# Editing an antibody Fv against an Adlercreutzia response regulator

The target, a response regulator transcription factor from Adlercreutzia (possibly one domain of it): MAAVAVIAIVTLLVLNKREIDERWGLAFLGKRATEEDERSRLAHRCAEVATRGRLTPREGEVLELLAEGKSLSGVASELIIAEGTAKAHTRHIYEKLGINTRQELLDLLMAES

The starting Fv: VH: QVQLVQSGAEVKKPGSSVKVSCKASGGTLSNSLTSWVRQAPGQGLEWMGWIILAEDDTNYAQKFQGRVIITADESSNTAYMELNSLKSEDTAVYYCAKEGGGGGGGGGGGNEYGLAIWGQGTMVTVSS VL: DIVLTQTPLSLPVSLGDQASISCRSSQSVVDSDLGTYFHWYLQKPGQSPKLLIYKVSNRASGVPDRFSGSGSGTDFTLKISRVEAEDLGVYFCSQLDKDNRVTFGAGTKLELK

Predicted complex (target, then binder):
Amino acid sequence: MAAVAVIAIVTLLVLNKREIDERWGLAFLGKRATEEDERSRLAHRCAEVATRGRLTPREGEVLELLAEGKSLSGVASELIIAEGTAKAHTRHIYEKLGINTRQELLDLLMAES
Amino acid sequence: QVQLVQSGAEVKKPGSSVKVSCKASGGTLSNSLTSWVRQAPGQGLEWMGWIILAEDDTNYAQKFQGRVIITADESSNTAYMELNSLKSEDTAVYYCAKEGGGGGGGGGGGNEYGLAIWGQGTMVTVSS
Amino acid sequence: DIVLTQTPLSLPVSLGDQASISCRSSQSVVDSDLGTYFHWYLQKPGQSPKLLIYKVSNRASGVPDRFSGSGSGTDFTLKISRVEAEDLGVYFCSQLDKDNRVTFGAGTKLELK
Repeated sequence: MAAVAVIAIVTLLVLNKREIDERWGLAFLGKRATEEDERSRLAHRCAEVATRGRLTPREGEVLELLAEGKSLSGVASELIIAEGTAKAHTRHIYEKLGINTRQELLDLLMAES
Repeated sequence: QVQLVQSGAEVKKPGSSVKVSCKASGGTLSNSLTSWVRQAPGQGLEWMGWIILAEDDTNYAQKFQGRVIITADESSNTAYMELNSLKSEDTAVYYCAKEGGGGGGGGGGGNEYGLAIWGQGTMVTVSS
Repeated sequence: DIVLTQTPLSLPVSLGDQASISCRSSQSVVDSDLGTYFHWYLQKPGQSPKLLIYKVSNRASGVPDRFSGSGSGTDFTLKISRVEAEDLGVYFCSQLDKDNRVTFGAGTKLELK
């Protein structure tokens, strides 16, 4: 009897703390956590798309950089590959995913599975 | 600086095959396009295909599809072009050419896109 | 396949002249998503081709500033402000399409009058 009541009180205090944190406390820090969560969510989405498209490991790396908004020259610089190679990888990604443009890639990444 | 050194001149009979090698030094072929381009005597440049060695990815010009095989060996840093069923009109200088950039010590010249580095050429003569 | 038409095919000059070489593509080589991969090469007698201008207007390493490239859409131009003896040879335009397939123009021979 008393142990059940104690568990109930502790549970209510935890739930209250979460509501308070969501409203006031962690709203300030939540913006930073939200940005980290979105970056993690994008990386996870890219991994899902890479798996379904049977992308090579290199193509998966290119996909992530394209999803982050890098240009082909930015992809090439980041991966230490030639720009023509980055373009070839991008074309193969598009072919494997059945798309033709970067906008279609971004739409695919934004859509639920 | 990256250099491409090709195998020596060859004389072939019609119907035979030729395999030309292209060895890179001072940088790697792995992270860039390596193209094969030929030039018949007194003629212009004709693209045959390319390979991205790290991905074993190839693309062939329509004219050569089915006759050309482009391969590469990462351990020897060498690309190869094999042309089958040779005809007299295949008499040409065959070049390998690498796009600029792609790491392996090539970072200093990394903004030169297009075929920045060319081999010396390999003369292939097809005659009976 | 994209066809590149160079004009003129032969360009006789005196040293110190200005020279202009035109290259026209059968369809636009501008890719708003991936960029414009239009290049110029110089082949001197008995030598391999050398990259001169990449991505329309960028000079390759060691190329003097008397060389300039321009153009868009289907029309591209290489200019030499003052021809020197070392500039003589055959100039080729080139492009990579969206599938990274390569074509060359037929060449323009820059030669002394």

The site was mostly helical, centred on the target's Ile81 to His92 and extending to Leu72 and Arg102. Numbering is sequential along each chain; antibody residues are marked VH or VL, and all others are the target's. Every structure and binding outcome here was computed, not measured. Each mutant was compared with its parent, the best design so far.

## CDR-H1 and the surrounding loops

The first mutant changed VH asparagine 31 to tyrosine, VH glutamate 55 to aspartate, VL serine 32 to asparagine and VL lysine 98 to tryptophan. VH Asn31 had touched Ile81, Ala82 and Thr85, and VH Glu55 Arg58 and His89. VL Lys98 had grazed Lys87 and Arg91, while VL Ser32 had no steady partner.

A large predicted gain made this the parent. VH Tyr31 kept the old contacts, and the shorter VH Asp55 hydrogen-bonded to His89. That bond may have helped, though no edit was isolated.

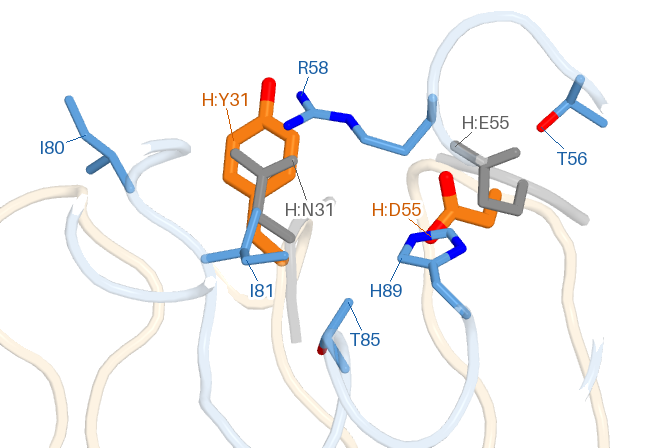
VH Tyr31 and Asp55 near Ile81, Thr85 and His89, with old side chains gray, new ones orange and target residues blue. In every panel, a dashed line is a polar contact in that particular model; the description keeps to bonds found in a majority of the models.

Next came VH leucine 33 to arginine and VL lysine 55 to arginine. The leucine had rested on Gly84, and the lysine had formed a salt bridge with Glu83. Predicted binding was far weaker, and the complex could not be modelled reliably. Arginine may have been too bulky or polar against Gly84.

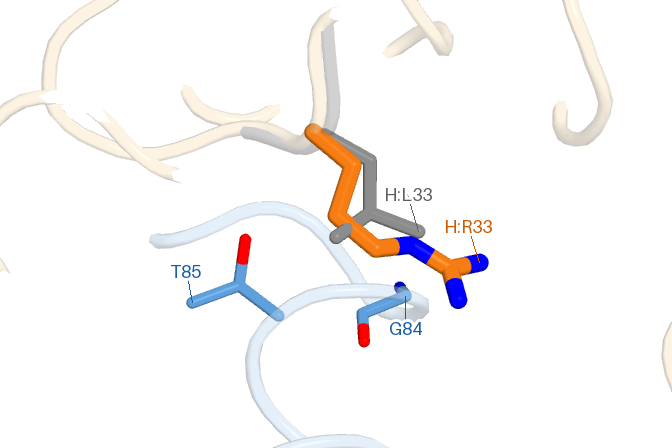
VH leucine 33 to arginine, beside Gly84 and Thr85.

Another mutant combined VH tyrosine 31 to phenylalanine, VL aspartate 33 to glutamate, VL tyrosine 37 to methionine and VL aspartate 99 to glutamate. The tyrosines had contacted Ile81 and Glu83 respectively, and the aspartates had paired with Arg102 and Arg91. It came out far behind in the prediction, its placement uncertain. Methionine could not replace VL Tyr37's hydrogen bond to Glu83, one possible cause.

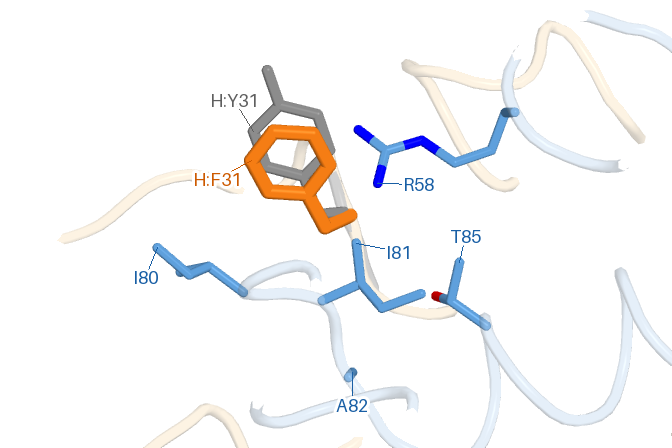
VH tyrosine 31 to phenylalanine, overlaid on the parent's pose near Ile81, Ala82 and Thr85.

VH serine 32 to asparagine was paired with VH glycine 103 to arginine. The serine had made a backbone hydrogen bond with Thr85; the glycine had brushed Ile80. The predicted loss was large, with no dependable structure. Either larger side chain might have crowded the target.

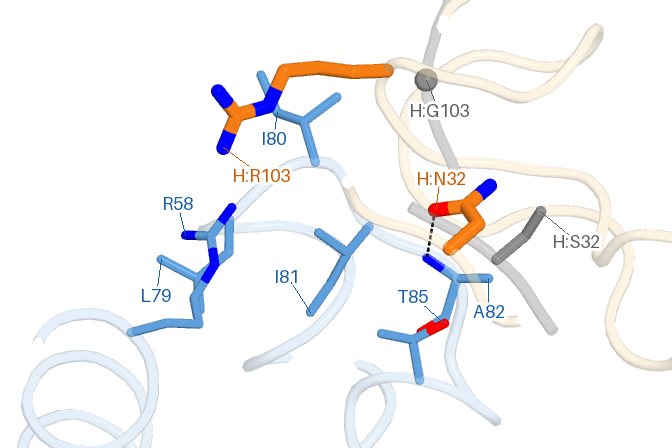
VH Asn32 and Arg103 near Ile80, Ala82 and Thr85.

## The glycine-rich CDR-H3 and its neighbours

VH glycine 102 to proline accompanied VH tyrosine 113 to leucine. The glycine had skimmed Ile80 to Ala82, and the tyrosine had lain against Glu83. Predicted binding was weaker. VH Pro102 nestled against Ile80 and Ile81 and bonded to Ala82's backbone, while VH Leu113 still met Glu83, so the contacts did not explain the loss.

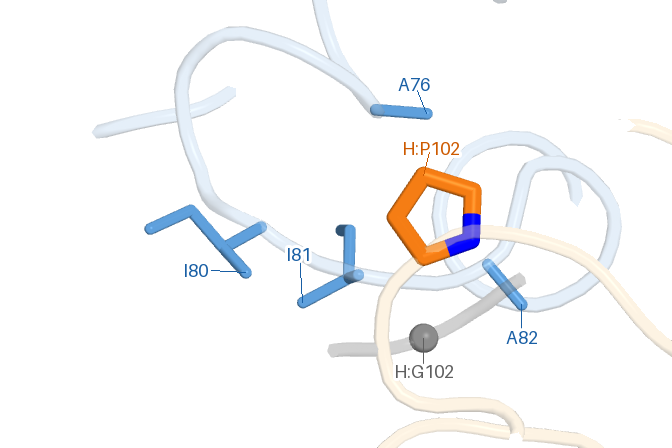
VH glycine 102 to proline, beside Ile80, Ile81 and Ala82.

The following mutant changed VH serine 32 to leucine and VH glycine 100 to valine, residues that had bonded to Thr85 and grazed Ala82 respectively. These edits were predicted to impair binding severely and left the binding mode unresolved. Space near Ala82 may have been too tight for branched side chains.

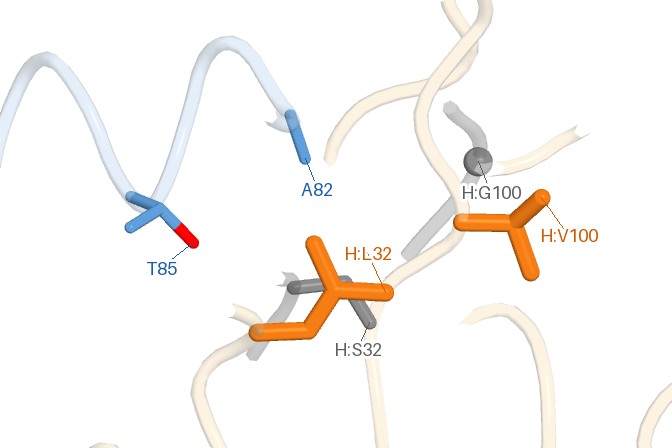
VH Leu32 and Val100 near Ala82 and Thr85.

VH glycine 102 to leucine came with VL leucine 34 to phenylalanine. The glycine had lightly touched Ile80 to Ala82, and the leucine had leaned on Leu72. A large predicted loss followed. VH Leu102 met Ser77, and VL Phe34 also reached Thr90 and Tyr94, but VL Asp33 lost its Arg102 salt bridge and VL Tyr37 some packing. The added bulk perhaps displaced useful neighbours.

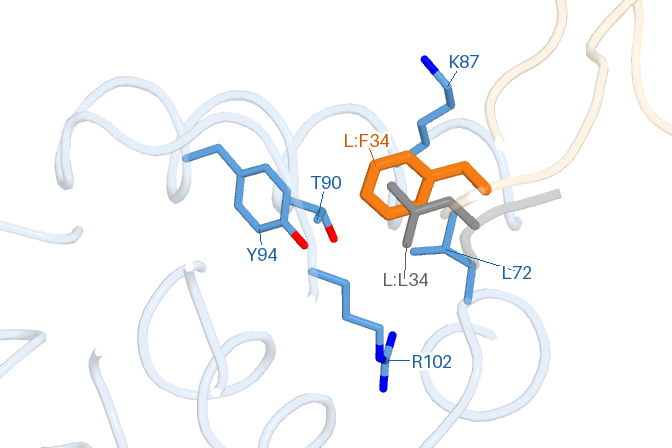
VL leucine 34 to phenylalanine, among Leu72, Thr90 and Tyr94.

## CDR-H2 and CDR-L3

VH aspartate 55 to glutamine and VL leucine 96 to glutamate altered residues that had hydrogen-bonded to His89 and pressed against Lys87 respectively. This mutant came out behind in the prediction. VH Gln55 touched His89 without the bond, and VL Glu96 scarcely reached Lys87 despite its opposite charge. Those changes, and the loss of VL Asp33's salt bridge, plausibly contributed.

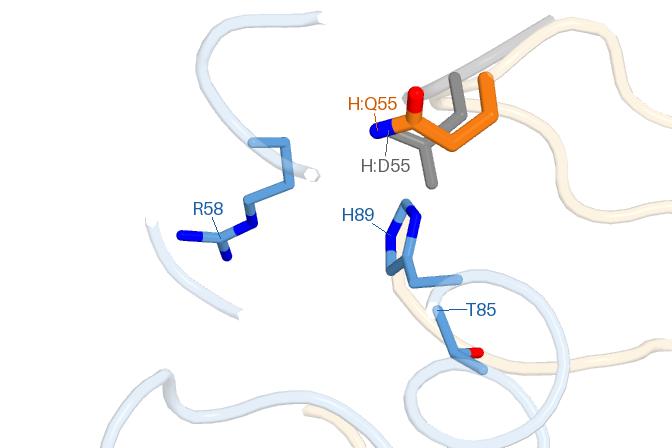
VH aspartate 55 to glutamine, near Arg58, Thr85 and His89.

Then came VH isoleucine 52 to methionine and VL asparagine 100 to leucine. The isoleucine had sat against Thr85, and the asparagine had hydrogen-bonded to Lys87. Predicted binding was much weaker, with no trustworthy arrangement of the chains. Either new side chain may have fitted the helix poorly.

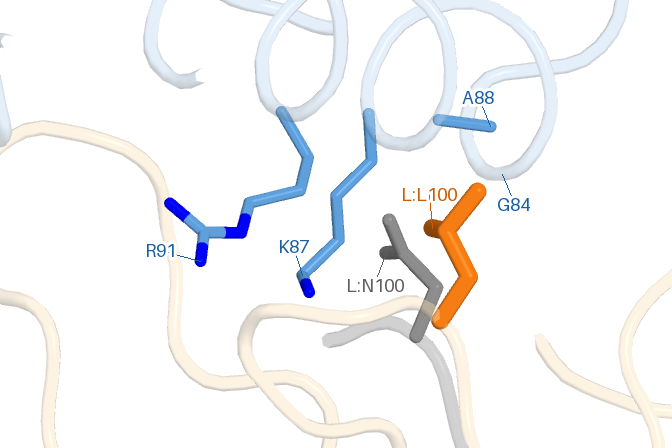
VL asparagine 100 to leucine, overlaid on the parent's pose near Lys87, Ala88 and Arg91.

A broader mutant changed VH tryptophan 50 to lysine, VL lysine 55 to serine, VL leucine 96 to tryptophan and VL tryptophan 98 to aspartate. In order, these had covered Ala88, paired with Glu83, packed against Lys87 and brushed Lys87 and Arg91. The result was a large predicted loss and an uncertain complex. Removing a salt bridge while placing a charge beside Ala88 was probably costly.

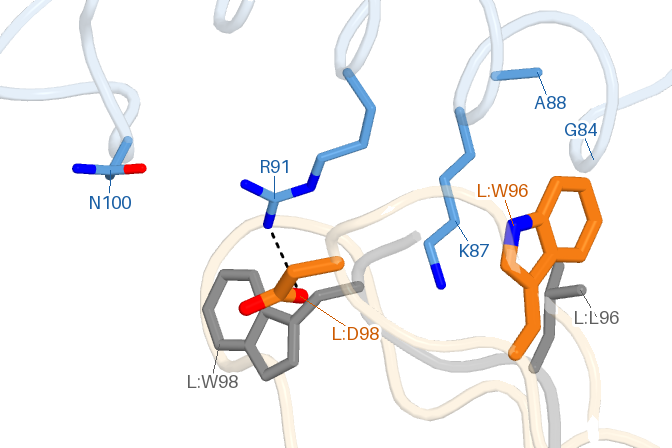
VL Asp98 and Trp96 near Gly84, Lys87 and Arg91.

## Along the target's central helix

VH serine 32 to alanine was combined with VH leucine 53 to isoleucine. The serine had made its backbone bond with Thr85; the leucine had no lasting target contact. Predicted binding was stronger, and this became the parent. VH Ala32 only grazed Ala82 and Thr85, and VH Ile53 stayed clear. The contacts offered no explanation, though the loops may have settled better.

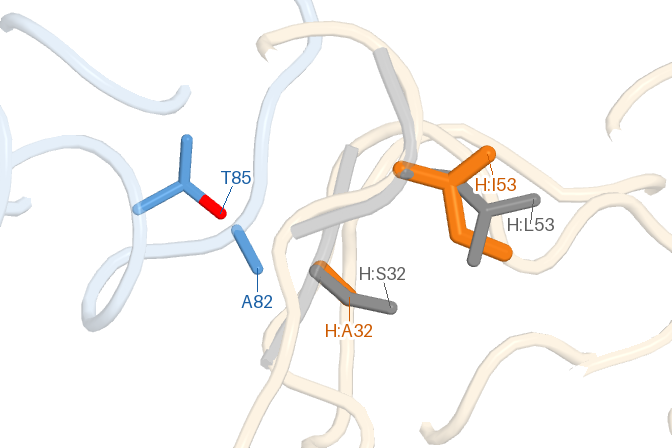
VH Ala32 and Ile53, with Ala82 and Thr85.

VH tyrosine 113 to serine and VL asparagine 100 to glycine replaced side chains that had hydrogen-bonded to Glu83 and Lys87 respectively. The mutant came out ahead in the prediction and was carried forward. Both positions largely withdrew from the target, while VL Leu34 and VL Leu96 gained backbone hydrogen bonds with Leu72 and Lys87. Smaller residues may have let VL sit closer.

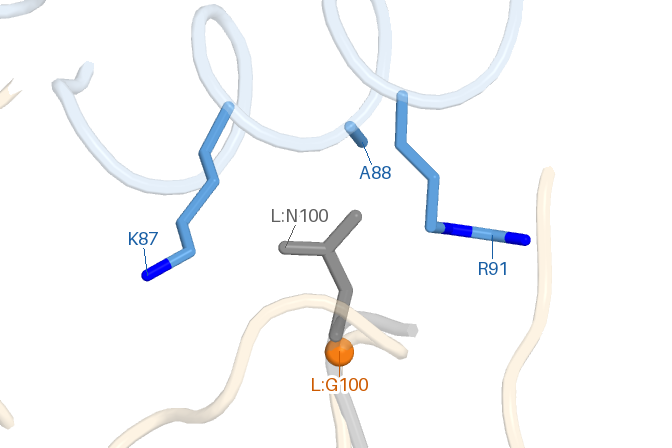
VL asparagine 100 to glycine, near Lys87, Ala88 and Arg91.

The next edits were VH alanine 32 to glycine, VL aspartate 33 to tyrosine, VL leucine 34 to phenylalanine and VL leucine 96 to phenylalanine. The old residues had touched Ala82 and Thr85, Arg102, Leu72 and Lys87 respectively. The predicted loss was large. The rings reached additional target residues, but the Arg102 salt bridge and Leu72 backbone bond disappeared, which probably outweighed the extra contact.

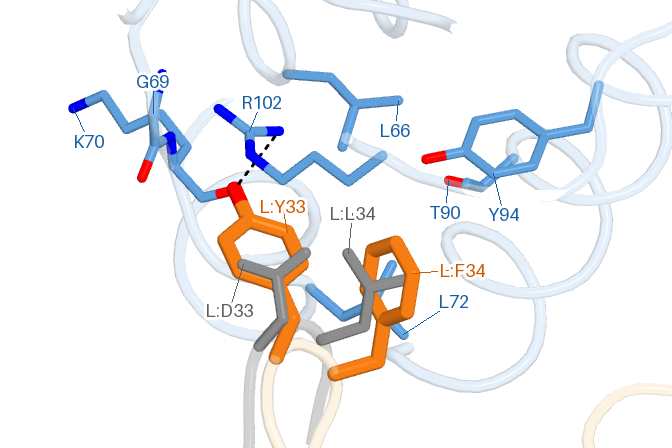
VL Phe34 and Tyr33 near Leu72, Tyr94 and Arg102.

VH tyrosine 31 to phenylalanine returned, with VH leucine 33 to lysine. These positions had lain against Ile81 and Gly84. The pair was predicted to impair binding greatly and yielded no reliable model. As with arginine earlier, a charge against Gly84 was suspect, but so was the missing tyrosine hydroxyl.

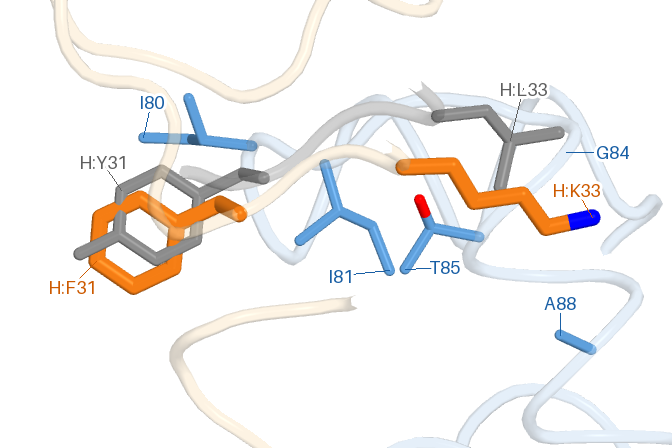
VH Phe31 and Lys33 near Ile81, Gly84 and Thr85.

VH aspartate 57 to glutamine and VL lysine 55 to tyrosine replaced the partners of His92 and Glu83. Predicted binding was far weaker, and the Fv's position was unclear. Losing the charge opposite Glu83 may have mattered, although the earlier arginine mutant kept it and also fared poorly.

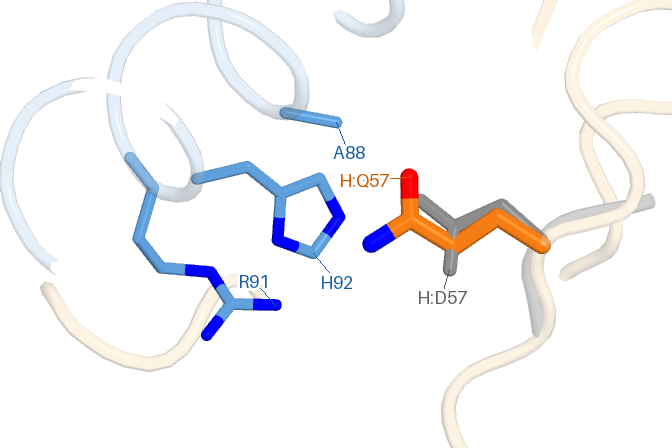
VH aspartate 57 to glutamine, overlaid on the parent's pose near Ala88, Arg91 and His92.

## What this target wants

The best design, far ahead of the start in predicted binding, carried VH Tyr31, Ala32, Ile53, Asp55 and Ser113 with VL Asn32, Trp98 and Gly100: VH: QVQLVQSGAEVKKPGSSVKVSCKASGGTLSYALTSWVRQAPGQGLEWMGWIIIADDDTNYAQKFQGRVIITADESSNTAYMELNSLKSEDTAVYYCAKEGGGGGGGGGGGNESGLAIWGQGTMVTVSS VL: DIVLTQTPLSLPVSLGDQASISCRSSQSVVDNDLGTYFHWYLQKPGQSPKLLIYKVSNRASGVPDRFSGSGSGTDFTLKISRVEAEDLGVYFCSQLDWDGRVTFGAGTKLELK

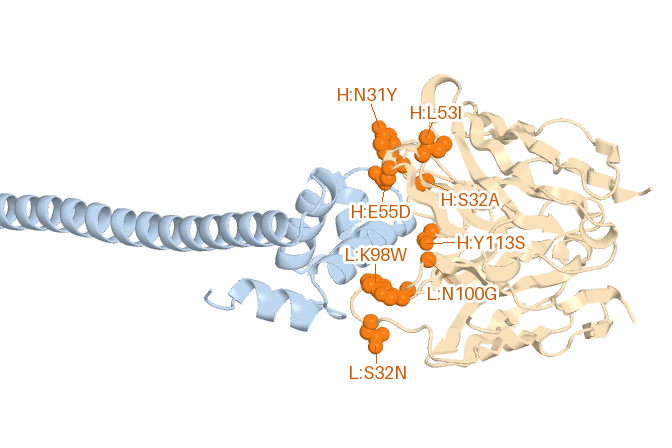
The final complex, with the target pale blue, the Fv pale orange and changed side chains as orange spheres.

The predictions favored polar partners for the target's charges and histidines: VL Lys55 and VL Tyr37 for Glu83, VL Asp33 for Arg102, VH Asp55 for His89 and VH Asp57 for His92. They favored aliphatic packing from VH Leu33 on Gly84, VH Ile52 on Thr85, VL Leu34 on Leu72 and VL Leu96 on Lys87. Aromatics were accommodated at VH Tyr31, against Ile81, and VL Trp98, which ended up against Thr90, Arg91 and Tyr94.

Because edits always came in groups, each preference is an inference. The predictions leaned toward small residues at VH 32, VH 113 and VL 100. They went against positive charge at VH 33, replacing VL Lys55, enlarging the tested CDR-H3 glycines, and swapping VL Leu34 or VL Leu96 for aromatic rings.